# Minibinder design against a Kribbella putative GNAT family acetyltransferase

The target was a putative GNAT family acetyltransferase from Kribbella.

Target sequence: MDNDDVTVADAPEHHRYEARDASGALMGIATYRRTSDHITFLHTETMPEFQGRGVAGKVARQSLEDARAAGIKVRPACPYYIQYFEKHPEYADLLEGVAS

Starting minibinder sequence: MPEYDEEFARKFRAFLRKYPEILREFREFLRREGVEGDAEEIFYEFLRELEGIEDLDKVSERMARSFLKDARSYVKLLEREARRR

A model of the two together, with the target as the first chain:
């Protein structure tokens, strides 16, 4: 019905973030490669039957909030994350590079 | 037995046969960007890291083009990082 139907979680055994509905059905992913210092997002995918519900954005937001909490930097490789940072400059401090 | 690498390589070759334009376009992109190296090898190594929701040999054309966009974007990230060095 609303955002409560989407749960986003890290699945490190699969090197990806996963979005699932209340039944556990996989709605989408963001595939990454992580080191101790940074996380690189390589691919974003939303299942066809769940498109149009903001799944990719929910995944991106949760993954960036997690990166901030962990004190690691983000390398946005995939086009979705590149665009997400452009639309959400409040996360710019997470980018690997010079802030000042 | 090296079944995990061999299985992926088989799926990758099937993907290339099904969508031959994808590798052609990626090769042209690399040429335009001035990136040296074997386009097939670069694309293979990138796709190995994705391990997406679907088997590579079963992806739709839309997803295949998404992978092409991802690969191009990743190359540009690496190029940008190399210039900062």
């Amino acid at each position: 019905m609303d955002n409560d139907d989407v749960t986003v979680a890290d699945a490190p055994e699969h090197h990806r973030y996963e979005a699932r509905d209340a039944s556990g059905a996989l709605m989408g992913i963001a595939t990454y490669r992580r080191t101790s210092d940074h996380i690189t997002f390589l691919h974003t995918e939303t299942m066809p039957e769940f498109q149009g519900r903001g799944v990719a954005g929910k995944v991106a937001r949760q993954s960036l909030e997690d990166a901030r909490a962990a004190g690691i930097k983000v390398r946005p490789a995939c086009p979705y994350y590149i665009q997400y940072f452009e639309k959400h400059p409040e996360y710019a401090d997470l980018l690997e590079g010079v802030a000042s | 037995m090296p079944e995990y690498d061999e299985e992926f390589a088989r799926k990758f070759r099937a993907f290339l046969r099904k969508y031959p334009e994808i590798l052609r376009e990626f090769r042209e992109f690399l040429r335009r960007e001035g990136v040296e190296g074997d386009a097939e090898e670069i694309f293979y190594e990138f796709l190995r890291e994705l391990e997406g929701i679907e088997d590579l040999d079963k992806v739709s054309e839309r997803m295949a083009r998404s992978f092409l966009k991802d690969a191009r974007s990743y190359v540009k990230l690496l190029e940008r990082e190399a210039r900062r060095r």

All structures and outcomes here were predicted by computer, and none was measured in the lab.

1. The starting design, the first baseline, received two mutations: isoleucine 53 to lysine and leucine 77 to glutamate. Binder Ile53, in a loop, had touched target Leu26, Ile29, Glu45 and Met47, while Leu77, in helix 4, had met target Arg75 and Ala77. The modelled interface deteriorated sharply, leaving no reliable placement for the binder. Putting charges into two largely nonpolar contacts was the likely cause.

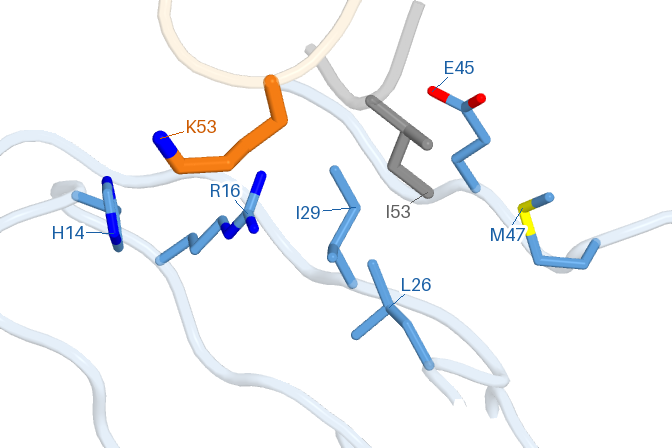
Isoleucine 53 to lysine, overlaid on the baseline pose near target Leu26, Ile29, Glu45 and Met47, with the old side chain gray, the new one orange and target residues blue. These views use one predicted model apiece and draw its polar contacts as dashes; only those that persist from model to model count as bonds in the text.

2. In helix 4, the mutations were aspartate 70 to asparagine and serine 73 to aspartate. Asp70 had hydrogen-bonded to target His43; Ser73 had bonded to the target's Ala77 backbone and touched Pro79. A large deterioration followed, and the binder's position became uncertain. Aspartate may have suited the backbone site poorly, although either mutation could have been responsible.

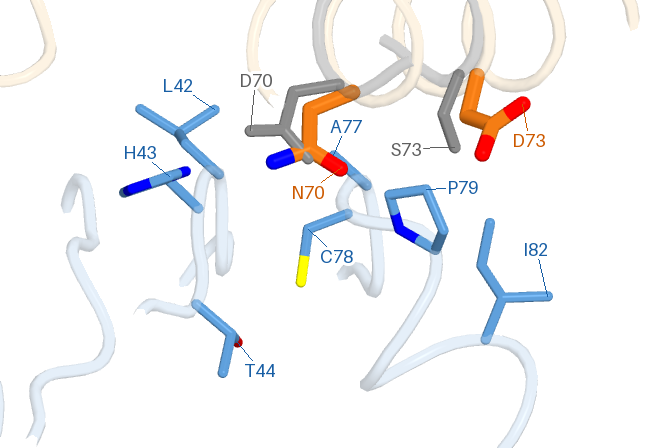
Aspartate 70 to asparagine and serine 73 to aspartate, overlaid on the baseline pose near target His43, Ala77 and Pro79.

3. This trial paired glutamate 49 to methionine with aspartate 70 to glutamate. Glu49, in helix 3, had formed a salt bridge with target Arg33 and touched Leu42, and Asp70 had bonded to target His43. The modelled interface deteriorated severely, with no dependable binding geometry. Methionine could not keep the bridge, and the longer acid may have crowded His43.

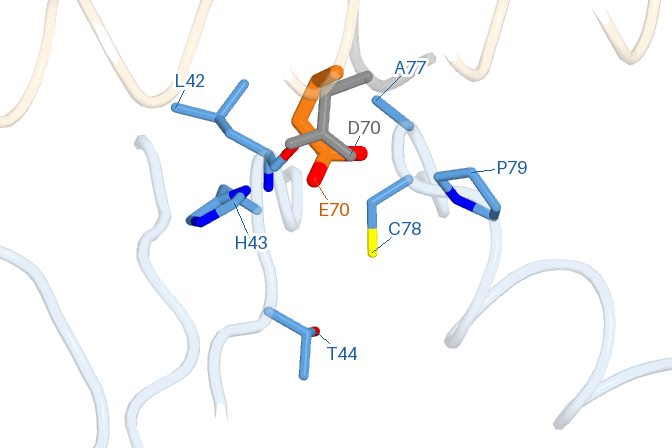
Aspartate 70 to glutamate near target Leu42, His43 and Thr44.

4. The mutations were leucine 77 to methionine and glutamate 81 to phenylalanine. Leu77 had rested against target Arg75 and Ala77, while Glu81 had bridged to Arg75 despite lying near the target's like-charged Glu96. The modelled interface deteriorated. Met77 additionally reached target Thr40 and Phe81 lay against Arg75, but these contacts apparently did not compensate for the lost charge pair or methionine's greater flexibility.

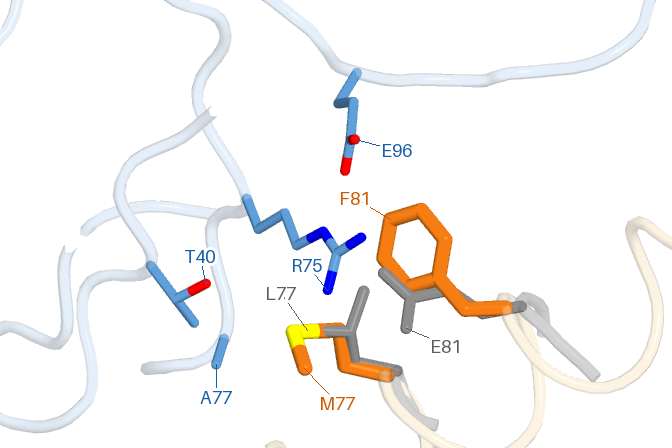
Leucine 77 to methionine and glutamate 81 to phenylalanine near target Thr40, Arg75, Ala77 and Glu96.

5. Next came aspartate 70 to serine, at the hydrogen bond to target His43, and leucine 77 to phenylalanine, beside target Arg75 and Ala77. The modelled interface improved, and this variant became the baseline. Ser70 kept the hydrogen bond, Phe77 extended its contacts to target Thr40, and binder Lys69 met target Pro79, although Glu81 lost its salt bridge. A compact hydroxyl and a broad, rigid ring plausibly fitted better, but their contributions were not separated.

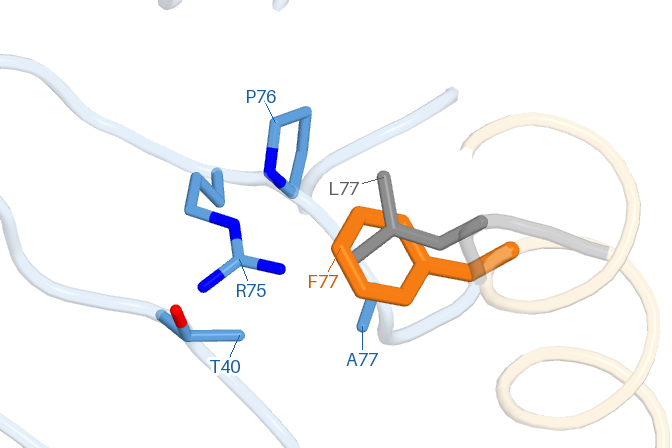
Leucine 77 to phenylalanine near target Thr40, Arg75 and Ala77.

6. Aspartate 57 to glutamate, at a loop position without lasting target contact, accompanied serine 70 to aspartate, at the bond to target His43. The modelled interface deteriorated greatly. Asp70 still made that bond, Glu57 stayed clear of the target, and binder Glu49 gained contact with target Arg33. These contacts did not explain the loss, though it suggested that position 70 preferred a small, neutral side chain.

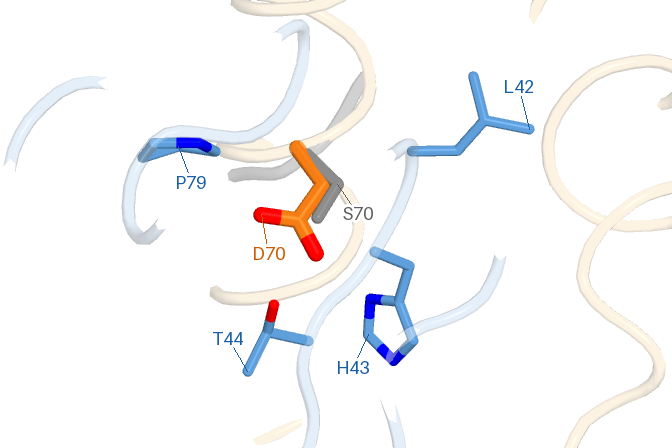
Serine 70 to aspartate near target Leu42, His43 and Thr44.

7. Helix 3 received glutamate 49 to tryptophan and leucine 50 to aspartate. Glu49 had only grazed target Arg33 and Leu42 in this baseline, whereas Leu50 had nestled against target Thr31, Leu42 and His43. The deterioration was severe, and the binder could not be placed reliably. Burying an acid in leucine's place was probably costly, and tryptophan may have added crowding.

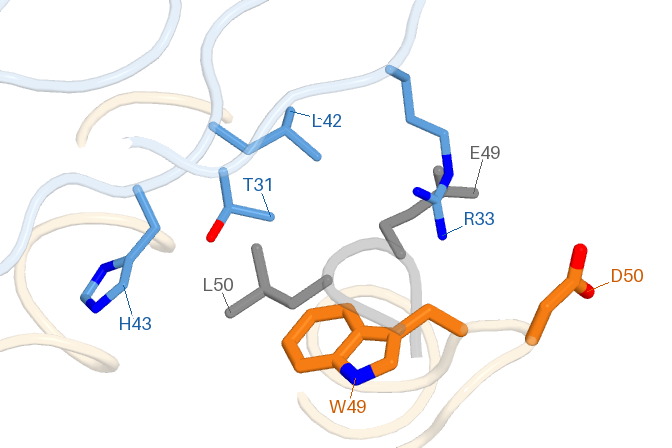
Glutamate 49 to tryptophan and leucine 50 to aspartate, overlaid on the baseline pose near target Thr31, Arg33, Leu42 and His43.

8. Leucine 50 to methionine was combined with serine 73 to tryptophan. Leu50 had contacted target Thr31, Leu42 and His43, and Ser73 had bonded to the target's Ala77 backbone. The modelled interface deteriorated sharply, yielding no trustworthy arrangement. Methionine preserved the nonpolar character, so the bulky tryptophan was the likelier, though unproven, culprit.

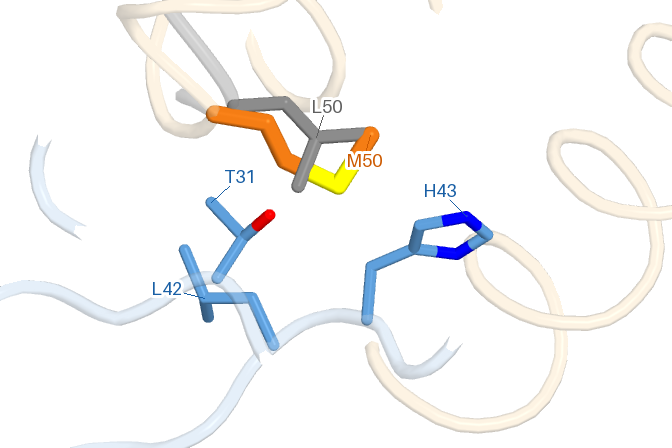
Leucine 50 to methionine near target Thr31, Leu42 and His43.

9. This trial made the mutations phenylalanine 77 to leucine and arginine 80 to isoleucine. Phe77 had covered target Thr40, Arg75 and Ala77; Arg80 had brushed target Pro76 and Ile82. The modelled interface deteriorated. Leu77 fell short of Thr40 and Ile80 made no lasting contact. Binder Phe46 and Tyr74 gained contacts and Glu81 recovered its bridge, but these apparently did not replace the ring.

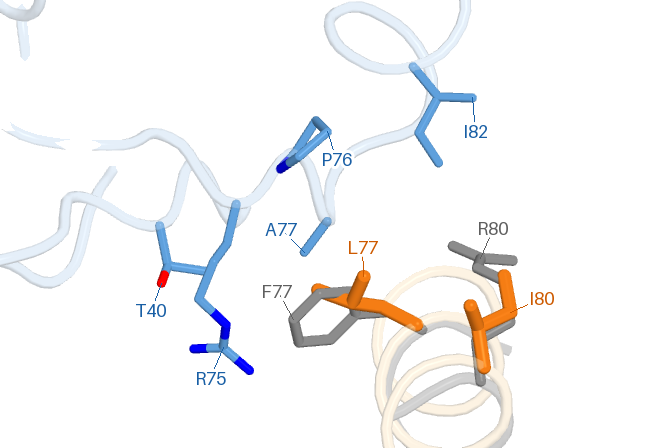
Phenylalanine 77 to leucine and arginine 80 to isoleucine near target Thr40, Arg75, Pro76, Ala77 and Ile82.

10. The mutations were lysine 69 to phenylalanine, beside target Pro79, and phenylalanine 77 to aspartate, over target Thr40, Arg75 and Ala77. The modelled interface deteriorated heavily. The binder adopted a different pose, with Phe69 against target Glu96 and Gly97 and Asp77 disengaged. As in trial 1, position 77 seemed to need nonpolar surface more than an acid, despite the nearby arginine.

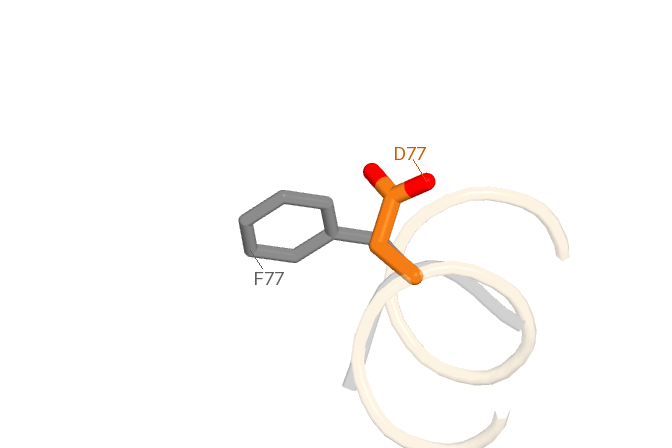
Phenylalanine 77 to aspartate, with the old binder overlaid on the new pose and no target residue near enough to draw.

11. Glutamate 49 to alanine was tried with arginine 62 to serine. Glu49 had lightly touched target Arg33 and Leu42, and Arg62, in helix 4, had leaned on target Pro48. The modelled interface deteriorated. Ala49 only skimmed target Thr31 and Arg33, and Ser62 lost contact. Shortening both side chains probably removed useful peripheral contacts, which a restored bridge from binder Glu81 did not offset.

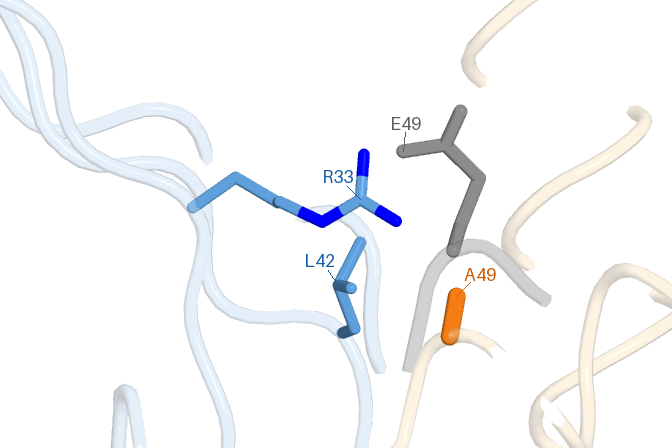
Glutamate 49 to alanine near target Arg33 and Leu42.

12. The same positions, near target Arg33 and Pro48 respectively, received glutamate 49 to proline and arginine 62 to tryptophan. Here the modelled interface deteriorated drastically, and no credible pose emerged. Proline lacks the backbone hydrogen that helices use for bonding, so it may have distorted helix 3; tryptophan's share was unclear.

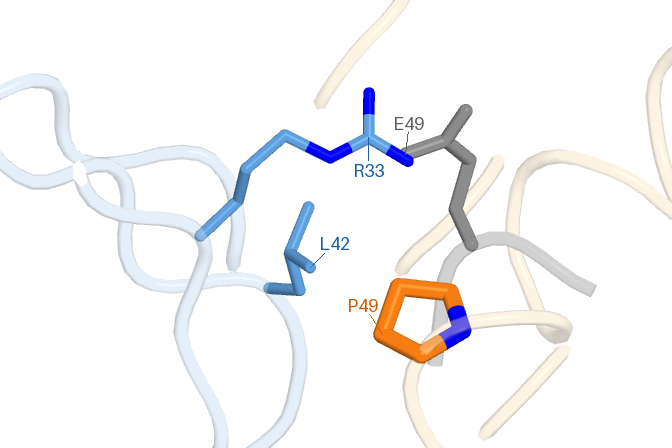
Glutamate 49 to proline near target Arg33 and Leu42.

13. Glutamate 49 to leucine, at the edge of target Arg33 and Leu42, was paired with glutamate 51 to leucine, at a loop residue touching target His15. A large deterioration resulted, leaving the binder's placement unresolved. Polar side chains may have been needed beside the target's arginine and histidine.

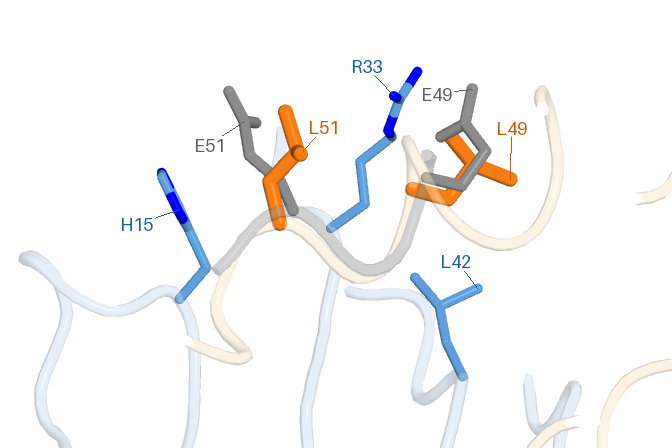
Glutamate 49 to leucine and glutamate 51 to leucine near target His15, Arg33 and Leu42.

14. The mutations were leucine 50 to phenylalanine and arginine 84 to proline. Leu50 had sat against target Thr31, Leu42 and His43, while Arg84 had grazed target Glu96. The modelled interface deteriorated severely. Phe50 kept the same neighbors, but Pro84 made no lasting contact and binder Phe77 lost target Thr40. The larger ring may have shifted the binder, or proline may have frayed the end of helix 4.

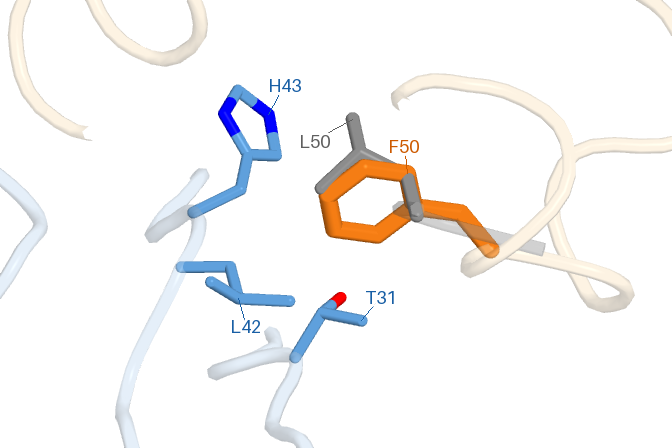
Leucine 50 to phenylalanine near target Thr31, Leu42 and His43.

15. In helix 4, phenylalanine 67 to leucine accompanied serine 73 to tryptophan. Phe67 had touched target His43, and Ser73 had bonded to the target's Ala77 backbone. The modelled interface deteriorated greatly. Leu67 still met His43, Trp73 lay against target Pro79 and Ile82, and binder Glu81 regained its bridge. The backbone hydrogen bond vanished, however, and that loss or the missing ring at 67 probably outweighed these gains.

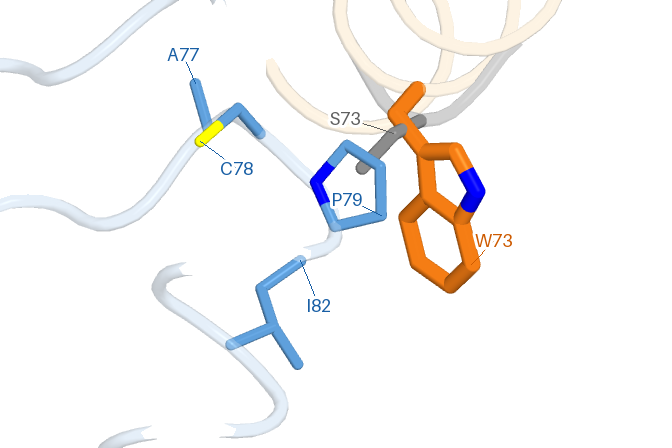
Serine 73 to tryptophan near target Ala77, Pro79 and Ile82.

16. Glutamate 51 to glutamine, beside target His15, was combined with phenylalanine 67 to tyrosine, against target His43. The modelled interface improved, and both mutations entered the baseline. Tyr67 retained His43, while Gln51 only brushed target Arg16 and Ile29. Binder Glu49 gained contact with target Leu42, and Ile53 with target Leu26 and Ile29. The loop may have seated better, but neither mutation could be credited alone.

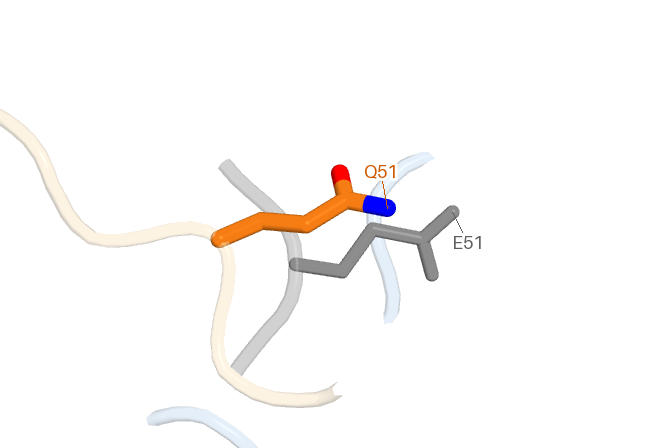
Glutamate 51 to glutamine, with the old binder overlaid on the new pose and no target residue near enough to draw.

17. The mutations were glutamate 49 to methionine and isoleucine 53 to valine. Glu49 had bridged to target Arg33 and touched Leu42. Ile53 had contacted target Leu26, Gly28, Ile29, Glu45 and Met47, with a backbone hydrogen bond to Glu45. The modelled interface deteriorated. Met49 touched both neighbors without the bridge, Val53 disengaged, and binder Tyr74 lost its hydrogen bond and contact with Arg33. Valine was probably too short, and methionine offered no charge.

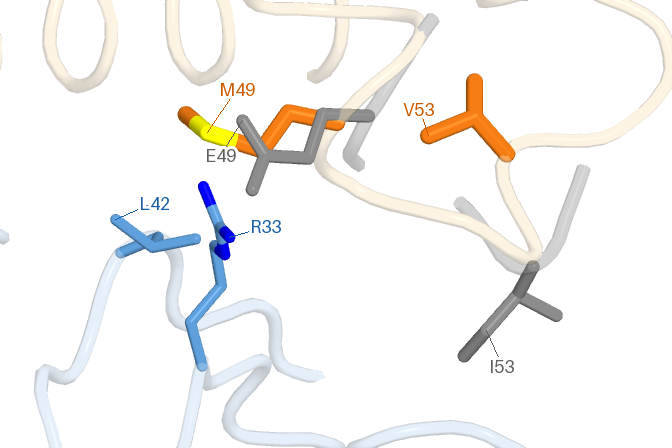
Glutamate 49 to methionine and isoleucine 53 to valine, with the old binder overlaid on the new pose near target Arg33 and Leu42.

The best design came from trial 16 and carried Gln51, Tyr67, Ser70 and Phe77. Its modelled interface was better than the starting one and was predicted with confidence.

Final sequence: MPEYDEEFARKFRAFLRKYPEILREFREFLRREGVEGDAEEIFYEFLRELQGIEDLDKVSERMARSYLKSARSYVKFLEREARRR

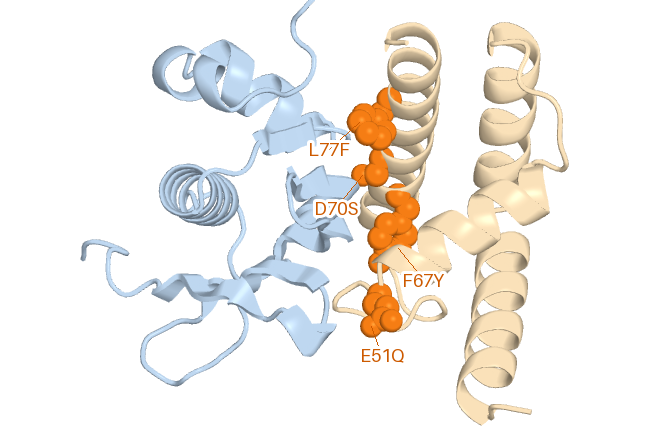
The whole final complex, with the target pale blue, the binder pale orange and side chains that differ from the start as orange spheres.

Since mutations came in pairs, preferences at single positions remained inferences. The predictions favored three nonpolar anchors on the binder: leucine at 50 against target Thr31, Leu42 and His43; isoleucine at 53 against the target's Leu26, Ile29 and Met47 patch; and phenylalanine at 77 over target Thr40, Arg75 and Ala77.

Around these, they favored binder serines at 70 and 73, bonding to target His43 and the Ala77 backbone, an aromatic ring at 67 beside His43, and a polar residue at 51. Binder Glu49 and Tyr74 together engaged target Arg33, and every variant that replaced Glu49 fared worse. Binder Glu81 and Arg84 bridged to target Arg75 and Glu96 in the final model, although the Glu81 bridge alone did not track improvement.

The predictions argued against charged or smaller residues at the anchors, larger residues in place of either serine, and proline in the contacting helices.